# Fitting an antibody to a Spiroplasma HMA domain

A lysine projects from a helix of the target, an HMA domain-containing protein from Spiroplasma, with an arginine one turn away. The binder is an antibody Fv facing this helix, a neighbouring helix and a strand. All structures and binding outcomes here come from computer modelling, not measurement.

Target: MNKEIRIYIDALDCASCAVTIDKTMQRLNIQDYNVLIPLKEVQISFDEQIVSEKNILGKLKKAGYKGEIIND

Starting binder: VH: EVQLQQSGPELVKPGASVKISCKASGYKHSFVYINWMKQSPEKSLEWIGEILIFDNDRTDNQKFKAKATLTVDKSSSTAYMQLKSLTSEDSAVYYCARDTFDYWGQGTSVTVSS VL: DIVLTQSPASLAVSLGQRATISCRASESLRRKLFDRLQWYQQKPGQPPKVLIYAAYIRDSGVPARFSGSGSGTDFSLNIHPVEEDDIAMYFCQQGMSPPYTFGGGTKLEIK

Computed backbone of the complex, before any changes:
Amino acid sequence: MNKEIRIYIDALDCASCAVTIDKTMQRLNIQDYNVLIPLKEVQISFDEQIVSEKNILGKLKKAGYKGEIIND
Amino acid sequence: EVQLQQSGPELVKPGASVKISCKASGYKHSFVYINWMKQSPEKSLEWIGEILIFDNDRTDNQKFKAKATLTVDKSSSTAYMQLKSLTSEDSAVYYCARDTFDYWGQGTSVTVSS
Amino acid sequence: DIVLTQSPASLAVSLGQRATISCRASESLRRKLFDRLQWYQQKPGQPPKVLIYAAYIRDSGVPARFSGSGSGTDFSLNIHPVEEDDIAMYFCQQGMSPPYTFGGGTKLEIK
Repeated sequence: MNKEIRIYIDALDCASCAVTIDKTMQRLNIQDYNVLIPLKEVQISFDEQIVSEKNILGKLKKAGYKGEIIND
Repeated sequence: EVQLQQSGPELVKPGASVKISCKASGYKHSFVYINWMKQSPEKSLEWIGEILIFDNDRTDNQKFKAKATLTVDKSSSTAYMQLKSLTSEDSAVYYCARDTFDYWGQGTSVTVSS
Repeated sequence: DIVLTQSPASLAVSLGQRATISCRASESLRRKLFDRLQWYQQKPGQPPKVLIYAAYIRDSGVPARFSGSGSGTDFSLNIHPVEEDDIAMYFCQQGMSPPYTFGGGTKLEIK
């Protein structure tokens, strides 16, 4: 069963930034995601049994794109 | 401004090993993924792998798994690629580049001659 | 591995005319909103320089005469009008899955 999160990334403001975030998702083996530059968001659907929110945020931070999960 | 400085050219004999360095400087973030590419004399480009300067988080091209070993020294912000058991087929220019491929090192020529 | 087939291998174009370079992928490069295809220019003695991300998005400072098009498996780089400074090798690369493979390259010359 997949969990969905929205991550705000203040540094996400260009196409090259989106490339790094896209490759970070690939490195996490996450295939269901959207990188939304106008919103500065990455929207992710993932299996919590395979990867955790902490892993996702940690890998993004290591790539230079510290993010925060958005709650409605 | 990000800069990637590679070590100088290598002339080596068959069967030897060589270790190429790629020093990253000028970045605003503490982390840089470094990609390694081989460009043969006929100009074809092949991706060898990538490694995060911050730690040993890496992905390797299976084709180069036995040939190339990627490592990093976090304290000096330097990535390394070791090529072993060199043959004439390994003669090429080797490049490092960051994730976005907008900054490339100047290239390191490796020539394997008997 | 995803195979990228570039054509032509070499291309001679008059100044001011259009050059079109093709890149065909063995698998779709599209996931959600983006095609994971980049275009590079490489001049003699220099490292490659990125021109285009995501099939059509120019990198900062790249002139508008460079444009990318296509989606899925079929992509094109257009150069119009061709200028003398454009004499170079051009490569496509896929970012869909490792290993991140390159096309075989296209040499552009002025005739």

Numbering runs sequentially along each chain. H: and L: mark the binder's heavy and light chains; unprefixed residues, including that lysine, K23, are the target's. Each round modifies the parent sequence, the best design so far, and is judged against it.

## Round 1

What verdict would you give D to E at position H:99 with K to N at L:32? H:D99, in CDR-H3, forms salt bridges with K23 and R27; L:K32, in CDR-L1, pairs with D32 and touches N34.

Prediction: Neutral; binding is flat. The salt bridges disappear, but H:E99 reaches T20 and L:N32 hydrogen-bonds to Y33's backbone. Gains and losses may cancel.

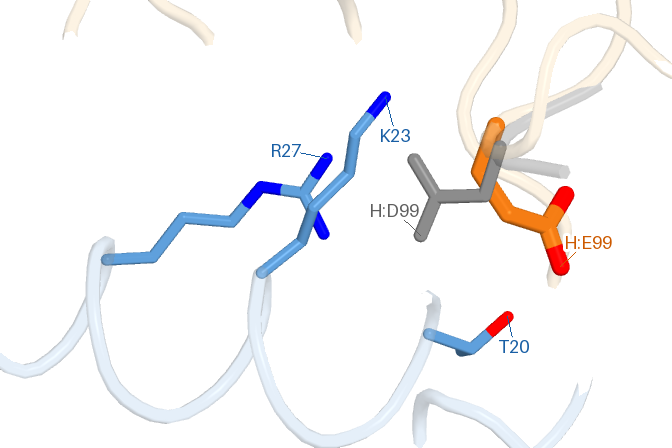
D to E at H:99 beside T20, K23 and R27, with the old side chain gray, the new orange and target residues blue. The close-ups each come from a single predicted structure, whose polar contacts are dashed; the text goes by what most predictions agree on, which may be fewer bonds.

## Round 2

True or false: Y to V at H:33 with Y to L at L:100 strengthens predicted binding. H:Y33 rests against R27; L:Y100 touches K23 and hydrogen-bonds to Q26.

Prediction: False; binding weakens. No reliable pose emerges. The smaller, nonpolar replacements may suit these long polar neighbours poorly.

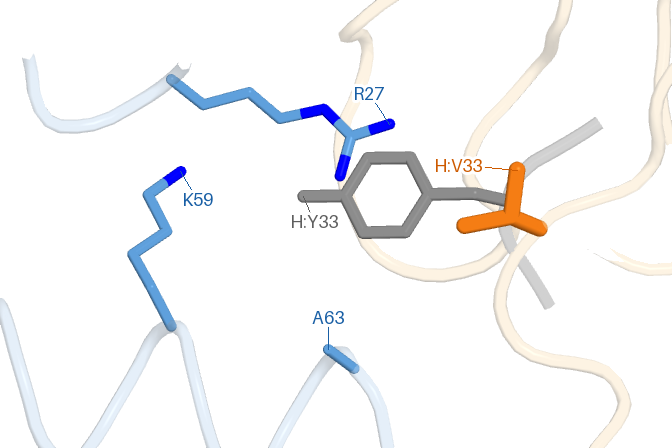
Y to V at H:33, with R27, K59 and A63.

## Round 3

If we introduce F to L at H:31, L to N at L:33 and F to L at L:34, should the binder improve? Neither phenylalanine has steady target contact, and L:L33 grazes N34.

Prediction: Yes, improvement is expected, and all three carry forward. L:N33 still grazes N34 and L:L34 brushes V35, too little to explain the gain.

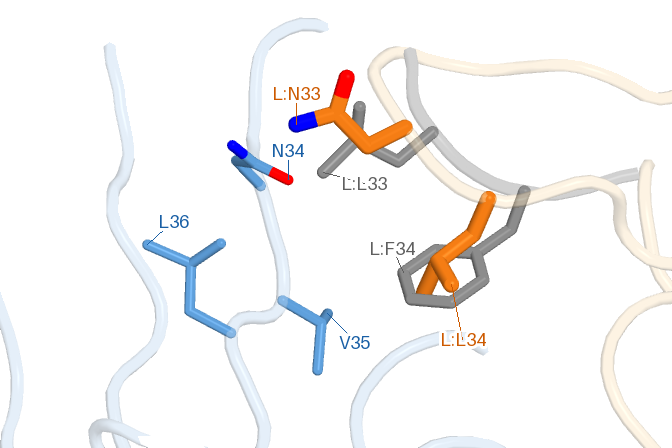
F to L at L:34 and L to N at L:33, with N34, V35 and L36.

## Round 4

Report the expected outcome of K to N at L:32 with R to L at L:58. L:K32 pairs with D32 and touches N34; L:R58 has no steady contact.

Prediction: Likely improved, so both are kept. L:N32 lies against Y33 and hydrogen-bonds to the Q31 and Y33 backbone. An amide suits exposed backbone, though L:L58, still without contact, may contribute indirectly.

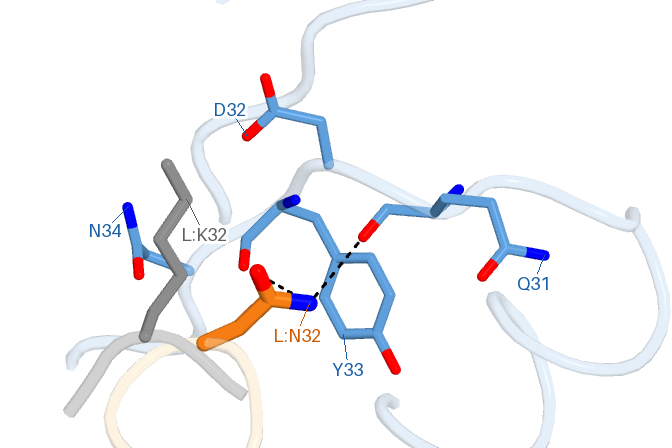
K to N at L:32, with Q31 through N34.

## Round 5

How would you judge T to Y at H:100 with N to R at L:33? H:T100 now sits against V19 and T20; L:N33 skims N34.

Prediction: Strongly unfavourable; binding drops sharply. The complex cannot be placed with confidence. Tyrosine may be too bulky against the helix, though the arginine could also be responsible.

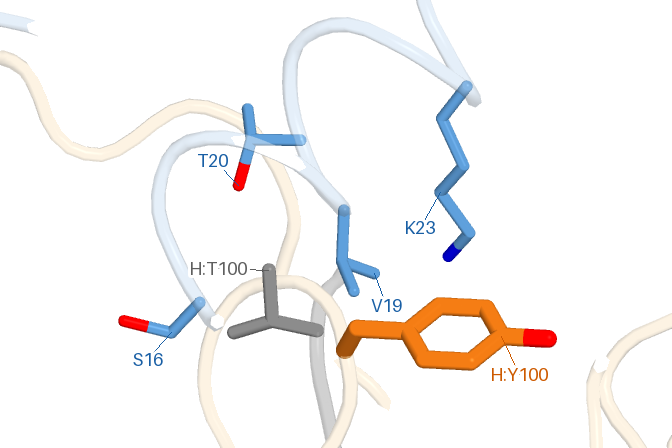
T to Y at H:100, with S16, V19, T20 and K23.

## Round 6

True or false: N to S at L:32, R to N at L:36 and Y to F at L:100 strengthen predicted binding. L:N32 bonds to the Q31 and Y33 backbone, L:R36 engages D22 and Y33, and L:Y100 brushes K23 and Q26.

Prediction: False; binding gets much weaker. The pose becomes uncertain, perhaps because several polar groups are withdrawn or shortened together.

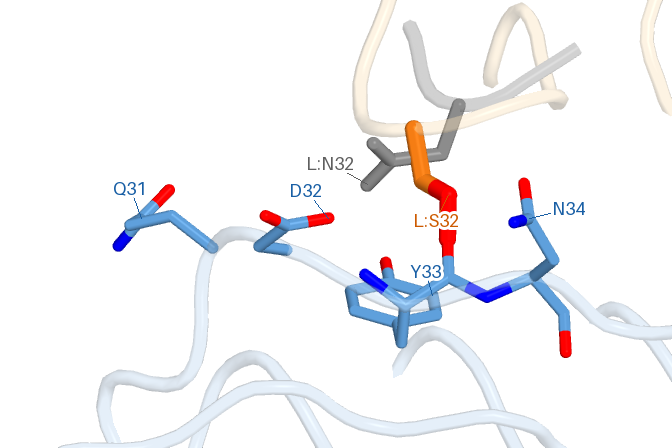
N to S at L:32, with Q31 through N34.

## Round 7

Should Y to T at H:33 with Y to W at L:53 improve the binder? H:Y33 leans on R27, and framework residue L:Y53 covers A15 and S16.

Prediction: No, expect a decline. L:W53 adds V19, but H:T33 only grazes K23 and R27, and H:H29 and H:L31 lose contacts around K62 to G64. As in round 2, shortening H:33 is a plausible cause.

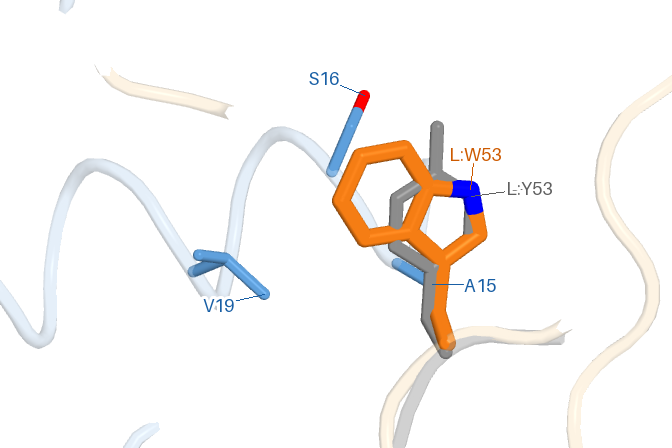
Y to W at L:53, with A15, S16 and V19.

## Round 8

What outcome do you expect from R to L at L:36 with I to L at L:57? L:R36 forms a salt bridge with D22 and a hydrogen bond with Y33; L:I57 touches A15.

Prediction: Likely better, and both join the parent sequence. The leucines retain contact with D22 and A15, respectively. L:R31 takes over the D22 salt bridge and H:E50 gains one with K23, so L:36's charge may have been redundant.

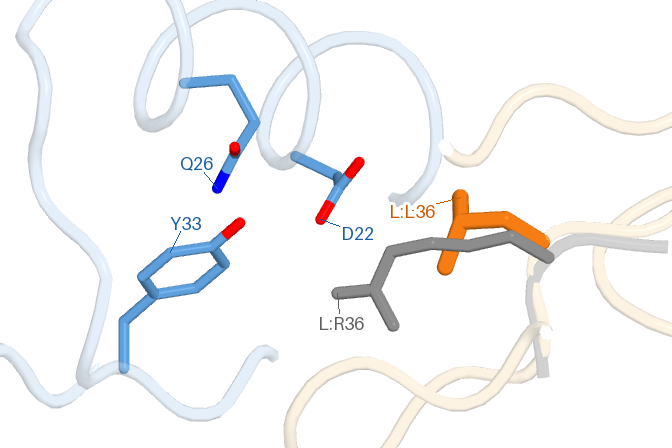
R to L at L:36, with D22, Q26 and Y33.

## Round 9

What is your verdict on L to F at H:31 with Y to H at L:53? H:L31 now touches K59, K62 and A63, with a backbone hydrogen bond to K62. L:Y53 spans A15, S16 and V19.

Prediction: Unfavourable; binding goes down. H:F31 loses K59 and the hydrogen bond, while the smaller L:H53 misses V19. Either looser fit could account for it.

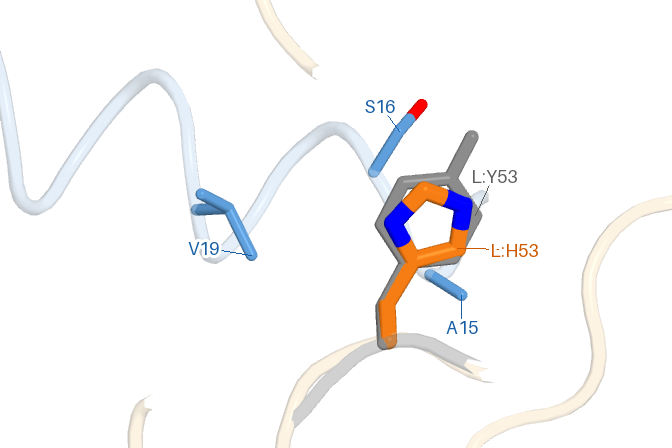
Y to H at L:53, with A15, S16 and V19.

## Round 10

True or false: N to G at L:32 with L to M at L:36 strengthens predicted binding. L:N32 holds the Q31 and Y33 backbone; L:L36 touches D22.

Prediction: False; binding falls. L:M36 adds V19, but L:G32 makes only glancing contact, and H:D99 loses its K23 salt bridge. Removing the amide's hydrogen bonds may outweigh the contacts gained.

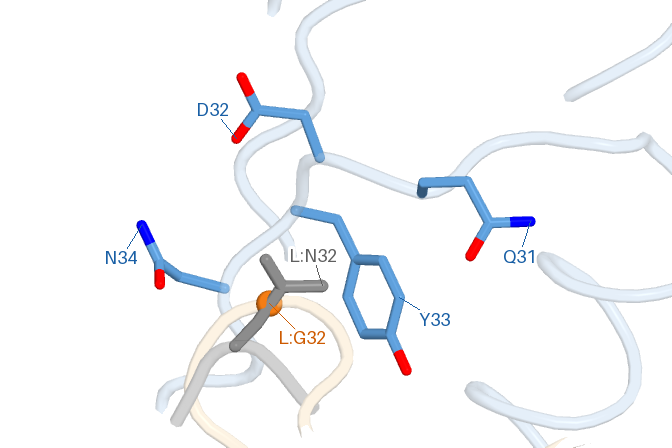
N to G at L:32, with Q31 through N34.

## Round 11

Would T to V at H:100 with Y to E at L:100 improve the binder? H:T100 meets V19 and T20; L:Y100, in CDR-L3, lies against K23.

Prediction: Yes, expect improvement; both are retained. H:V100 touches V19, T20 and K23, while L:E100 forms a salt bridge with K23. Valine keeps threonine's shape without its hydroxyl, plausibly suiting this greasy patch, and glutamate complements the lysine's charge. Their separate contributions are unknown.

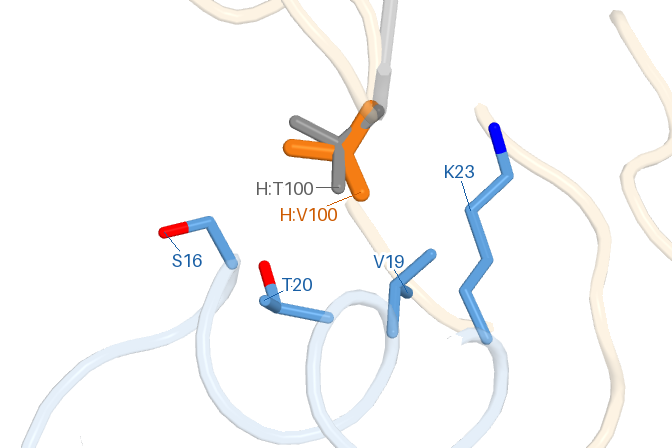
T to V at H:100, with S16, V19, T20 and K23.

## Round 12

Give the expected outcome of I to M at H:34 with D to E at H:99. H:I34 has no steady contact; H:D99 pairs with K23 and R27.

Prediction: Likely comparable to the parent sequence. H:M34 stays off the target. H:E99 keeps the R27 salt bridge and rests against K23, apparently an even trade.

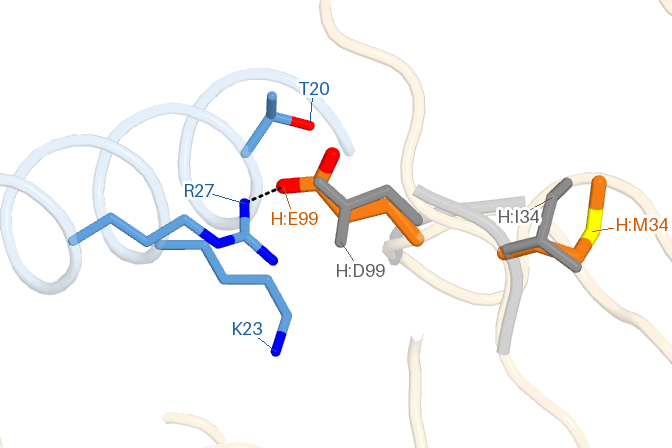
D to E at H:99 and I to M at H:34, with T20, K23 and R27.

## Round 13

How would you rate N to D at H:56 with D to E at H:99? H:N56, in CDR-H2, lacks steady contact; H:D99 bridges K23 and R27.

Prediction: Neutral; binding holds level. H:E99 behaves as in round 12, and the new charge at H:56 finds no partner, which may explain the lack of benefit.

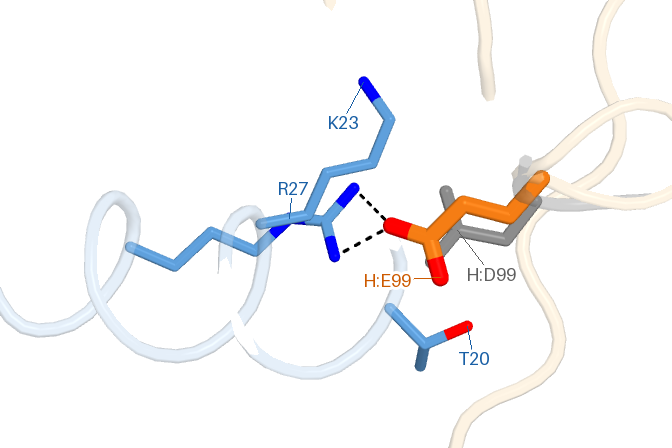
D to E at H:99, with T20, K23 and R27.

## Round 14

True or false: S to L at H:30, I to M at H:53 and F to G at H:54 strengthen predicted binding. H:S30 grazes K62; the others currently have no steady contact.

Prediction: False; binding is essentially unchanged. H:L30 gains packing and a backbone hydrogen bond with K62, while H:M53 and H:G54 remain unengaged. This edge seems tolerant.

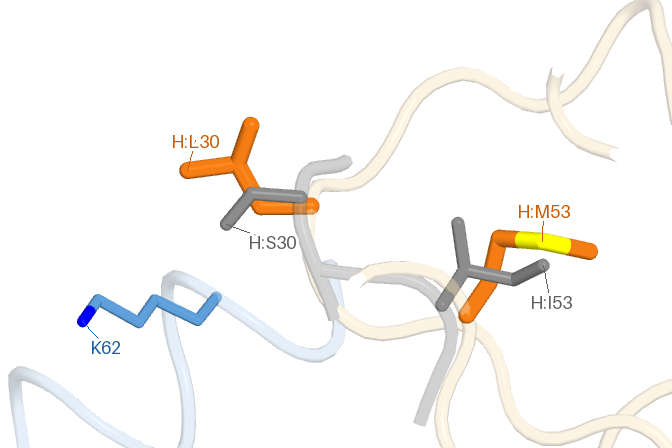
S to L at H:30 and I to M at H:53, with K62.

## Round 15

Should we expect improvement from D to E at H:99, V to Q at H:100 and L to W at L:57? H:D99 pairs with K23 and R27, H:V100 covers V19, T20 and K23, and L:L57 touches A15.

Prediction: No, expect a steep decline. H:Q100 trades its packing for a hydrogen bond to T20, and L:W57 still touches only A15. Since H:E99 was tolerated earlier, suspicion falls on the polar glutamine or bulky tryptophan.

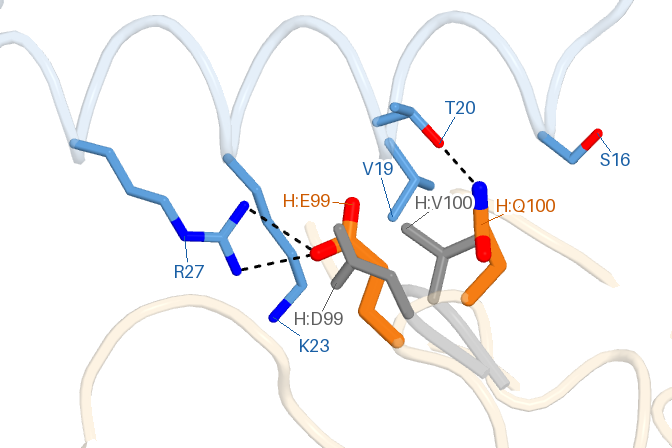
V to Q at H:100 and D to E at H:99, with V19, T20, K23 and R27.

## Round 16

Report the expected outcome of S to E at H:30 with Y to R at H:33. H:S30 brushes K62; H:Y33 lies against R27.

Prediction: Likely about the same. H:E30 still only brushes K62. H:R33 reaches K23 but sits near the positive R27, so packing may offset repulsion.

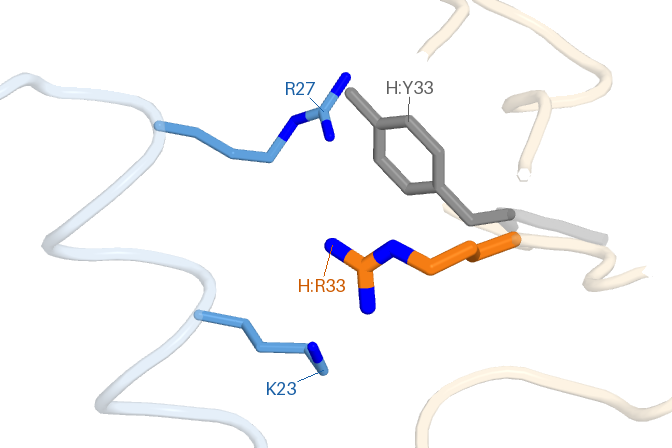
Y to R at H:33, with K23 and R27.

## What this target wants

The best design comes from round 11 and combines the substitutions of rounds 3, 4, 8 and 11. Its interface is confidently modelled, and its predicted binding far exceeds the starting binder's.

Final binder: VH: EVQLQQSGPELVKPGASVKISCKASGYKHSLVYINWMKQSPEKSLEWIGEILIFDNDRTDNQKFKAKATLTVDKSSSTAYMQLKSLTSEDSAVYYCARDVFDYWGQGTSVTVSS VL: DIVLTQSPASLAVSLGQRATISCRASESLRRNNLDLLQWYQQKPGQPPKVLIYAAYLLDSGVPARFSGSGSGTDFSLNIHPVEEDDIAMYFCQQGMSPPETFGGGTKLEIK

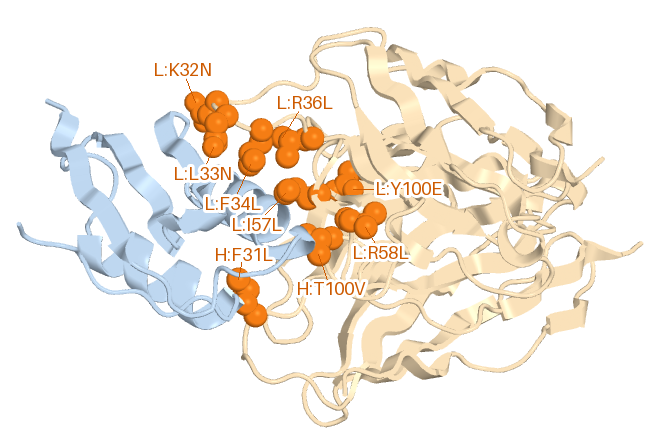
The final complex, with the target pale blue, the binder pale orange and side chains differing from the start as orange spheres.

Substitutions always came in groups, so individual preferences are inferences. The predictions favour acids around K23 and R27, at H:50, H:99 and L:100, with L:R31 pairing with D22. Along that helix they favour compact hydrophobic side chains: valine at H:100 and leucine at L:36 and L:57, with tyrosine at L:53 covering A15, S16 and V19. Asparagines at L:32 and L:33 bond to the backbone along the strand, while H:L31 fits against K62 and A63.

The same predictions argue against large side chains at H:100, short ones at H:33, losing the amide at L:32, and replacing L:Y53 with histidine or tryptophan.